Reading a minibinder interface on a GNAT acetyltransferase

An arginine stands out on one strand of the binding site, its positive charge close to a run of hydrophobic residues. The target is a GNAT family N-acetyltransferase from Actinomycetes, and the binder is a 64-residue miniprotein. All structures and binding effects here are computed, not measured.

Target sequence: MLLDGEPFGLVQRCRLADYPEYLAELVEQADVPEGAVSVDYLIGDPRRAGRGLGTLMLRAVIEATWSDHPDATAMLVPVHVGNTASWRALEKAGMRRVAEVSLEPDNPLDDRAHHLYRIDRPAGDLMT

Starting binder: NNFYRFLKRIKKFNPKDEYFLVYDPNVKFEKFIVFSRKELIELASKVLSPEEIEYIEKELKENQ

Structure prediction before any mutation:
Amino acid sequence: MLLDGEPFGLVQRCRLADYPEYLAELVEQADVPEGAVSVDYLIGDPRRAGRGLGTLMLRAVIEATWSDHPDATAMLVPVHVGNTASWRALEKAGMRRVAEVSLEPDNPLDDRAHHLYRIDRPAGDLMT
Amino acid sequence: NNFYRFLKRIKKFNPKDEYFLVYDPNVKFEKFIVFSRKELIELASKVLSPEEIEYIEKELKENQ
Repeated sequence: MLLDGEPFGLVQRCRLADYPEYLAELVEQADVPEGAVSVDYLIGDPRRAGRGLGTLMLRAVIEATWSDHPDATAMLVPVHVGNTASWRALEKAGMRRVAEVSLEPDNPLDDRAHHLYRIDRPAGDLMT
Repeated sequence: NNFYRFLKRIKKFNPKDEYFLVYDPNVKFEKFIVFSRKELIELASKVLSPEEIEYIEKELKENQ
């Protein structure tokens, strides 16, 4: 399998602690473990849309996160309830819905309703 | 629509964020440390169309 010089997606990852106002808002509505991370992504090539590429990207970023961030025990991702493709990709990547939260939407025409998804670091992956 | 997600990232730029370009289904990543909004736009231009980039840049100018 050959690596193409054309990327199809861009992933952003952050520590929630680096967004203190956002973190405070989220903590009022859900359980947020210390050191939690979050991700967002986009897929630019429409020829690759619908091939489950979002799920594949999410699985890979989740796996990389546990070694990249040794202090992170969970990843939390809010997704607008209307963004069915996005939250289905999160579920297929192994995340579970844990809360309904009210957050400022990315699209200003949307309401504030979001699903909150979570995945925990595997117990066998812990370092002593 | 991923456009609003990315526009939000540009407006609330945080240099501690990690960015990854993703190249194929075998999950090959290229990691970037991005120090400015201009660098982030350049990174996104590898994935977004020129029309999408032009619209983002126009929106940023109109908000100044």

The binder's first strand pairs with the target strand running from Glu6 to Arg13, while its first helix faces target Asp40 and Asp106. Each step makes replacements in the running best, initially the starting binder, and is compared with it. Replacements carry forward only where stated.

Step 1. What does p.Asn26Val do?

Prediction: binding is weaker. Neither side chain at this loop position keeps steady contact with the target, so the interface offers no explanation.

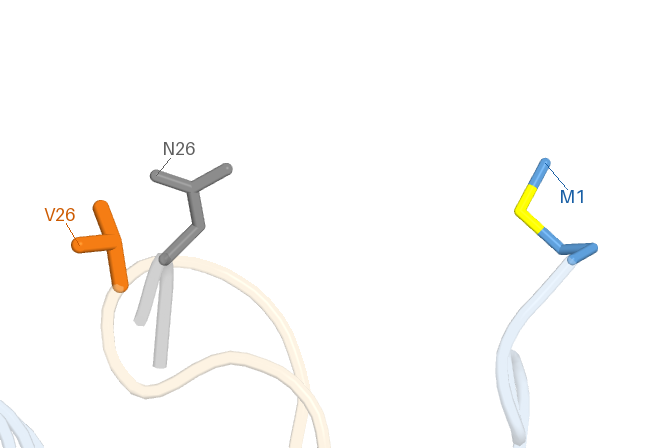
Binder p.Asn26Val is shown with target Met1, with the old side chain gray, the new one orange and target residues blue. Only one of the repeated predictions is pictured each time, with dashes for its possible hydrogen bonds; the text follows the consensus of the predictions, so the two can differ.

Step 2. How does p.Glu18Phe/p.Pro25His/p.Leu48Arg fare?

Prediction: the calculation strongly disfavors it and finds no reliable binding arrangement. Strand residue Glu18 forms a salt bridge with target Arg13 and a hydrogen bond with His69, which phenylalanine cannot reproduce. Loop residues Pro25 and Leu48 give up hydrophobic contact with target Leu53 and Leu42, so several losses may contribute.

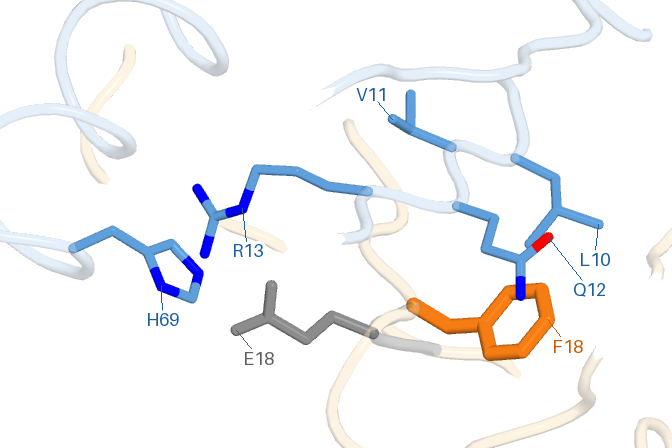
Binder p.Glu18Phe is shown with target Arg13 and His69.

Step 3. What follows from p.Asp24Phe/p.Phe29Ser/p.Leu48Ile?

Prediction: binding is much weaker, with no dependable placement of the binder. Phe29, on the second strand, covers target Ala60 and Val61, a greasy patch that serine seems ill suited to fill. Asp24 only grazes target Phe8 and Leu48 meets target Leu42, but their replacements may also matter.

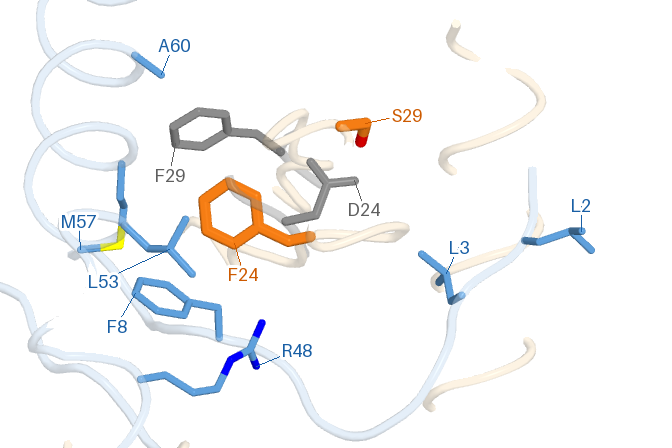
Binder p.Asp24Phe/p.Phe29Ser is shown with target Phe8, Met57 and Ala60.

Step 4. What is the effect of p.Asp17Phe/p.Asp24Glu/p.Pro25Arg?

Prediction: the combination is disfavored. Glu24 rests against target Phe8 and Leu53, and Arg25 pairs with target Asp4. However, loop residue 17 loses its hydrogen bonds to target Gln12 and Tyr19, which the ring's added contact with Cys14 may not repay.

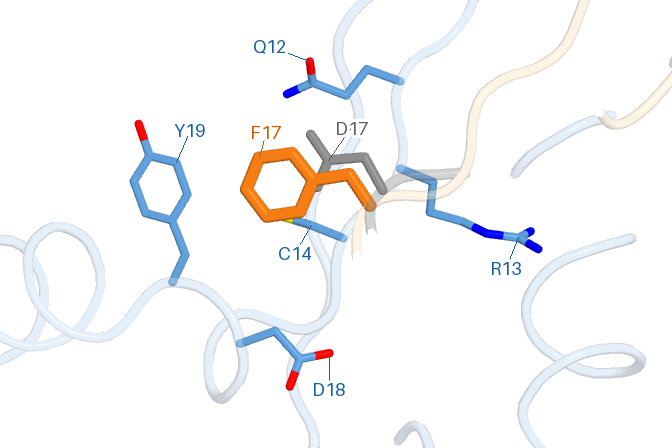
Binder p.Asp17Phe is shown with target Gln12, Cys14 and Tyr19.

Step 5. How does p.Leu21Gln affect binding?

Prediction: it weakens binding. Both side chains at this strand position touch target Pro7, but a polar amide is probably a poorer partner for the nonpolar ring.

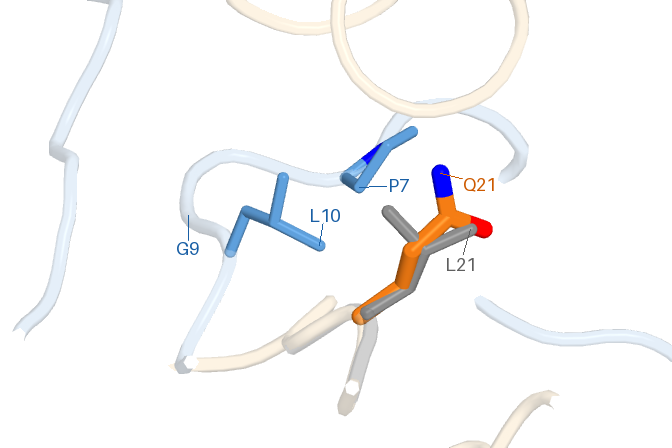
Binder p.Leu21Gln is shown with target Pro7, Gly9 and Leu10.

Step 6. What happens with p.Tyr19Trp/p.Val22Ala/p.Tyr23Thr?

Prediction: binding is stronger, and this becomes the running best. Along the first strand, Trp19 still lies on target Leu10 and Gln12, Ala22 keeps its backbone bonds to target Phe8 and Gly9, and Thr23 covers target Gly5 to Pro7 while releasing Leu3. Binder Asp24 gains a backbone hydrogen bond to target Glu6. Smaller side chains may let the strands pair further, though no single replacement can be credited.

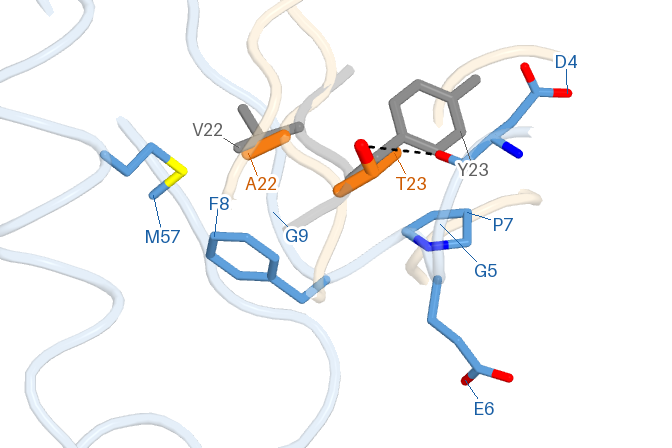
Binder p.Val22Ala/p.Tyr23Thr is shown with target Glu6, Pro7, Phe8 and Gly9.

Step 7. How is p.Lys16Leu/p.Glu18Lys/p.Phe29Arg judged?

Prediction: it is heavily disfavored. Loop residue 16 loses its salt bridge to target Asp18. Lys18 retains only backbone pairing with target Arg13, whose charge it now shares. Arg29 leaves target Val11, Ala60 and Val61 for Ala64. Both charge matching and hydrophobic cover appear to suffer.

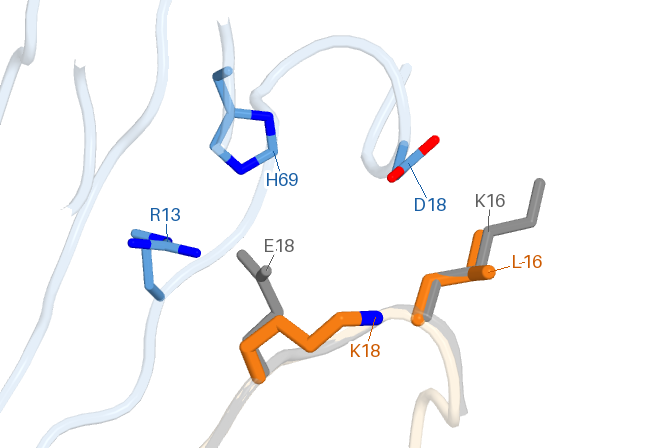
Binder p.Glu18Lys/p.Lys16Leu is shown with target Arg13, Asp18 and His69.

Step 8. What comes of p.Trp19Tyr/p.Thr23Leu/p.Phe29Ile?

Prediction: binding is essentially unchanged, and the running best stands. Binder Tyr19 and Leu23 keep their predecessors' partners, while Ile29 holds target Ala60 and Val61 but releases Val11. Individual effects could be small or could cancel.

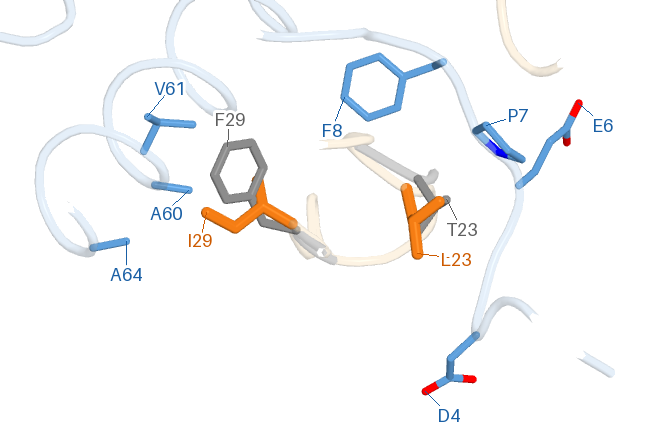
Binder p.Thr23Leu/p.Phe29Ile is shown with target Pro7, Ala60 and Val61.

Step 9. What does p.Arg9Met/p.Ala22Glu/p.Val27Thr do?

Prediction: binding is far weaker, and the binder shifts. In the first helix, Met9 cannot keep arginine's salt bridge to target Asp40 or hydrogen bond to Gln12. Glu22 brings charge to a hydrophobic spot and loses target Met57, while loop residue 27 leaves target Phe8 and Leu56. Any of these could be costly.

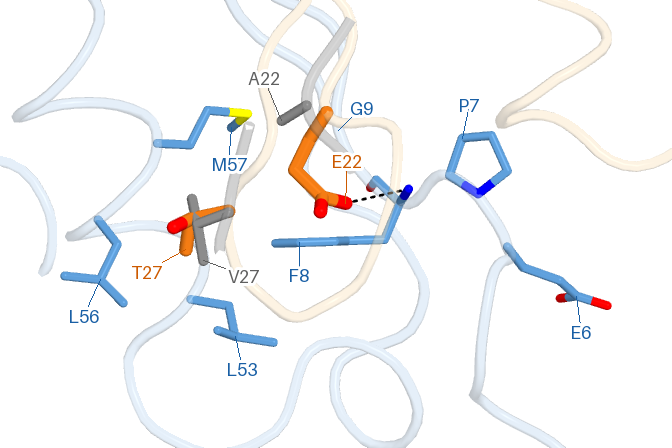
Binder p.Ala22Glu/p.Val27Thr is shown with target Phe8, Leu56 and Met57.

Step 10. How does p.Arg5Asn/p.Phe29Trp/p.Val47Ser compare?

Prediction: the calculation disfavors it by a wide margin. Neutral Asn5, in the first helix, loses the salt bridge to target Asp40. Ser47, in the second helix, keeps only Phe8 of valine's contacts with target Pro7 to Gly9. Trp29 trades target Val61 for Met57. Lost charge and altered packing may both count.

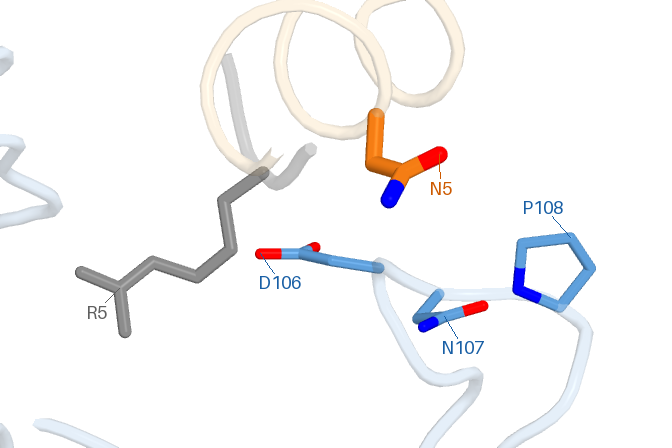
Binder p.Arg5Asn is shown with target Asp106, Asn107 and Pro108, the old binder laid onto the new pose.

Step 11. What is the result of p.Phe6Leu?

Prediction: binding stays about level, so phenylalanine remains. Its ring, on the first helix, covers target Leu10 and Leu42, whereas leucine just brushes Leu42. New polar links, from binder Asn2 to the target Ile43 backbone and binder Arg9 to target Asp106, may compensate.

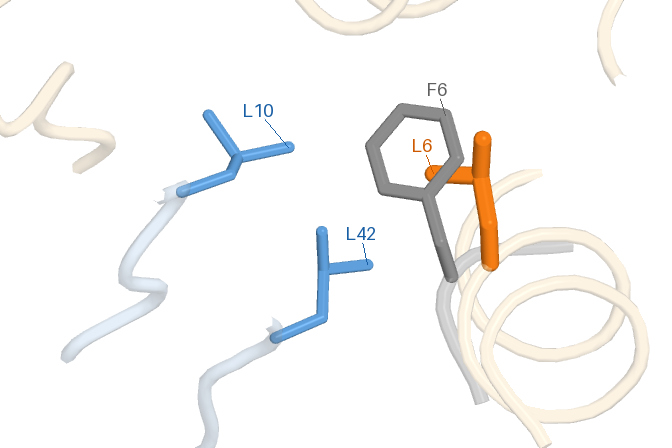
Binder p.Phe6Leu is shown with target Leu10 and Leu42.

Step 12. What happens with p.Ala22Pro?

Prediction: weaker binding results. Proline adds contact with target Val11 but has no backbone amide hydrogen, and the bond to target Gly9 disappears. Interrupted strand pairing is the likely cost.

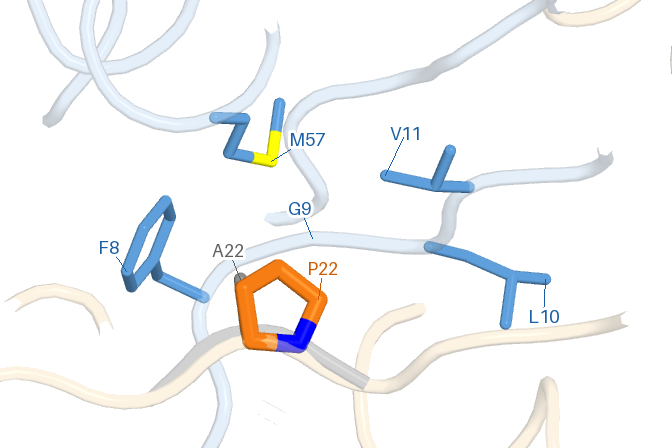
Binder p.Ala22Pro is shown with target Phe8, Gly9 and Val11.

Step 13. How does p.Phe29Ile fare alone?

Prediction: it is favored and joins the running best. Isoleucine keeps target Ala60 and Val61 while dropping Val11, so added contact is not the reason. Its branched shape may suit the strand and this patch better. The other replacements in step 8 may have offset this benefit.

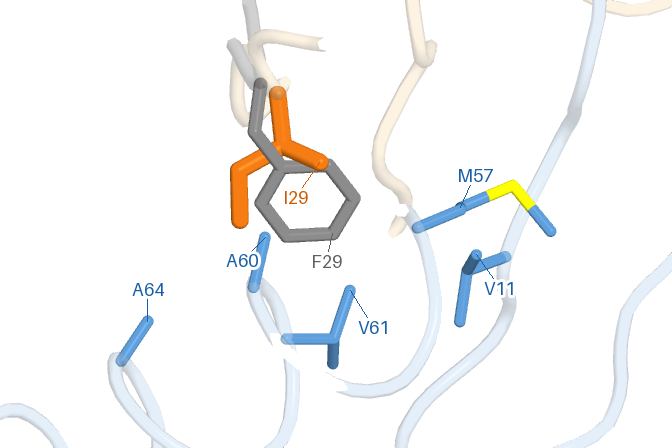
Binder p.Phe29Ile is shown with target Val11, Ala60 and Val61.

Step 14. What follows from p.Val27Ser/p.Leu48Gly/p.Glu52Leu?

Prediction: binding weakens sharply. Ser27 still meets target Phe8 and Leu56, with less nonpolar surface, and Gly48 loses target Leu42 altogether. Position 52, in the third helix, has no lasting target contact either way. Thinner hydrophobic packing is a plausible cause.

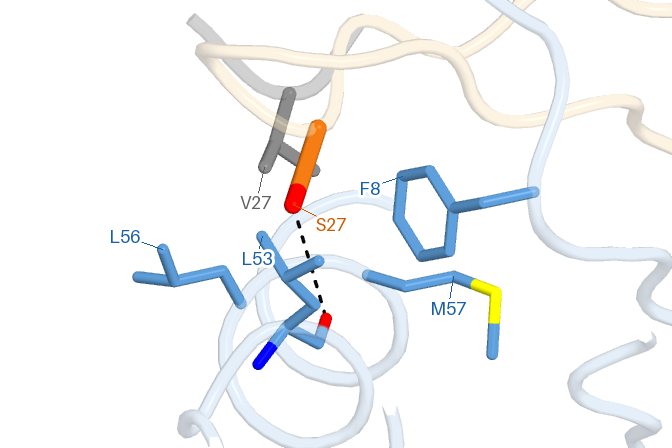
Binder p.Val27Ser is shown with target Phe8 and Leu56.

Step 15. What is the effect of p.Tyr4Thr/p.Asp17Thr/p.Leu48Val?

Prediction: the set is disfavored. Thr4, in the first helix, scarcely reaches target Asp106 and Asn107, where tyrosine lies snugly. Val48 similarly recedes from target Leu42, and Thr17 hydrogen-bonds to target Tyr19 but no longer to Gln12. These losses seem to outweigh contacts gained elsewhere.

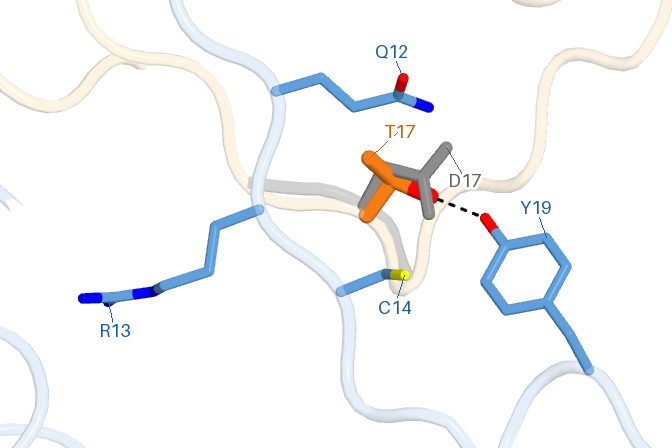
Binder p.Asp17Thr is shown with target Gln12 and Tyr19.

Step 16. How is p.Glu18Asp/p.Lys31Arg/p.Glu52Gln judged?

Prediction: binding is much weaker, and no trustworthy complex emerges. Aspartate may be too short to engage target Arg13 and His69 as Glu18 does. On the second strand, Arg31 puts a bulkier positive group where lysine already sits near target Arg13. Glu52 has no steady target partner to lose. The causes cannot be separated.

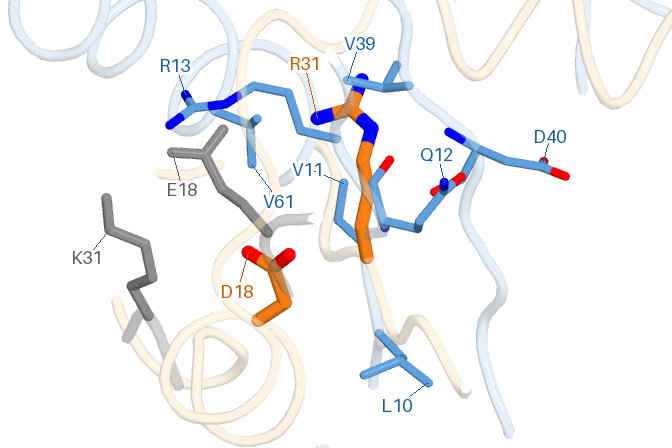
Binder p.Glu18Asp/p.Lys31Arg is shown with target Val11, Gln12 and Arg13, the variant laid onto the earlier design's pose.

Step 17. What comes of p.Asp17Ser/p.Pro25Asp/p.Glu52Asp?

Prediction: there is no clear change, and the running best stays. Ser17 preserves the hydrogen bonds to target Gln12 and Tyr19, suggesting that these matter more than charge. Position 25 only skims the target near Gly5, and position 52 stays clear.

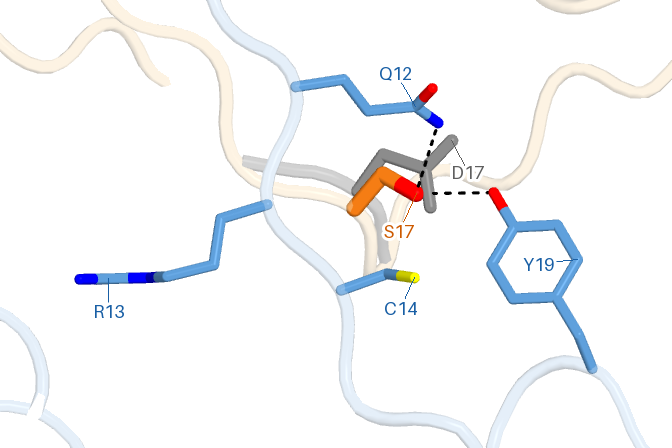
Binder p.Asp17Ser is shown with target Gln12 and Tyr19.

Step 18. What does p.Arg9His/p.Tyr55Glu/p.Asn63Leu do?

Prediction: it strengthens binding and becomes the running best. His9 keeps contact with target Gln12 and swaps arginine's salt bridge to Asp40 for a hydrogen bond and packing. Binder Lys8 now pairs with that aspartate, perhaps given room by the shorter neighbor. Positions 55 and 63, in the third helix, make no steady target contact but could contribute indirectly.

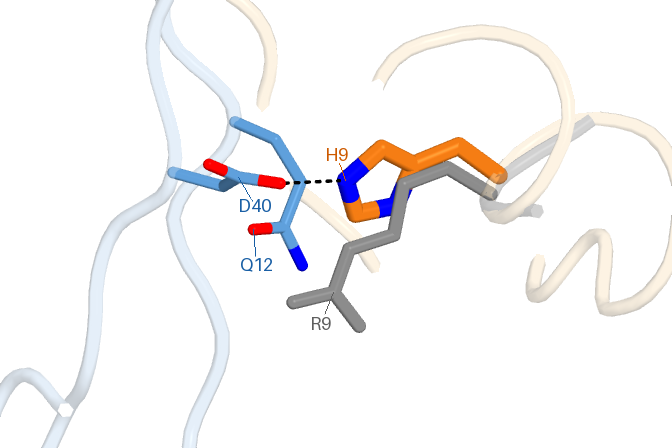
Binder p.Arg9His is shown with target Gln12 and Asp40.

Step 19. How does p.Tyr4Arg/p.Asn14Met/p.Val47Asn compare?

Prediction: it is strongly disfavored. Arg4 keeps target Asn107 but loses Asp106 and Pro108. Asn47 gains a hydrogen bond to the target Gly9 backbone but leaves Phe8, while loop residue 14 still touches target Tyr19. Binder Lys8 also loses its salt bridge to target Asp40. The polar replacements appear to be poor substitutes for the original packing.

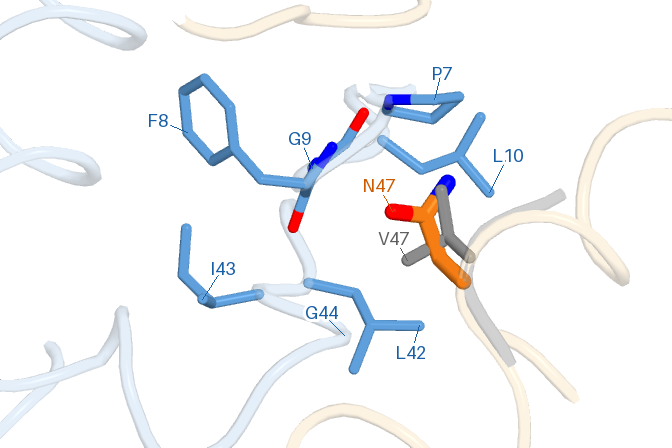
Binder p.Val47Asn is shown with target Phe8 and Gly9.

The overall best design comes from step 18 and carries p.Arg9His/p.Tyr19Trp/p.Val22Ala/p.Tyr23Thr/p.Phe29Ile/p.Tyr55Glu/p.Asn63Leu. Its interface is modelled with confidence, and its predicted binding is much stronger than the starting binder's.

Final binder: NNFYRFLKHIKKFNPKDEWFLATDPNVKIEKFIVFSRKELIELASKVLSPEEIEEIEKELKELQ

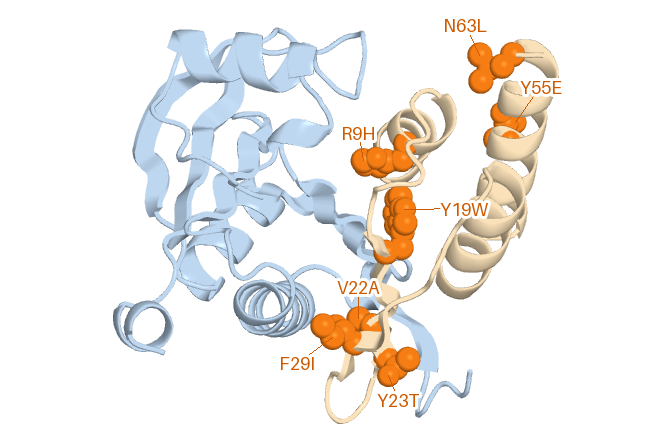
The final complex shows the target in pale blue and the binder in pale orange, with side chains that differ from the start as orange spheres.

What does this target want from a binder? The predictions favor unbroken backbone pairing between binder residues 18 to 24 and target Glu6 to Arg13. They favor leucine at 21 against target Pro7, a small nonpolar residue at 22, and isoleucine at 29 over target Ala60 and Val61.

Evidence from combined replacements is less certain. It supports hydrophobic binder residues at 27, 47 and 48, around target Phe8 and Leu42, and tyrosine at 4 against target Asp106 to Pro108. It also supports glutamate at 18 for target Arg13, a small hydrogen-bonding residue at 17 for target Gln12 and Tyr19, and binder Arg5, Lys8 and His9 facing the acidic patch of target Asp40 and Asp106.

The calculations advise against proline at binder position 22, positive charge opposite target Arg13, and polar or truncated side chains on the hydrophobic patches.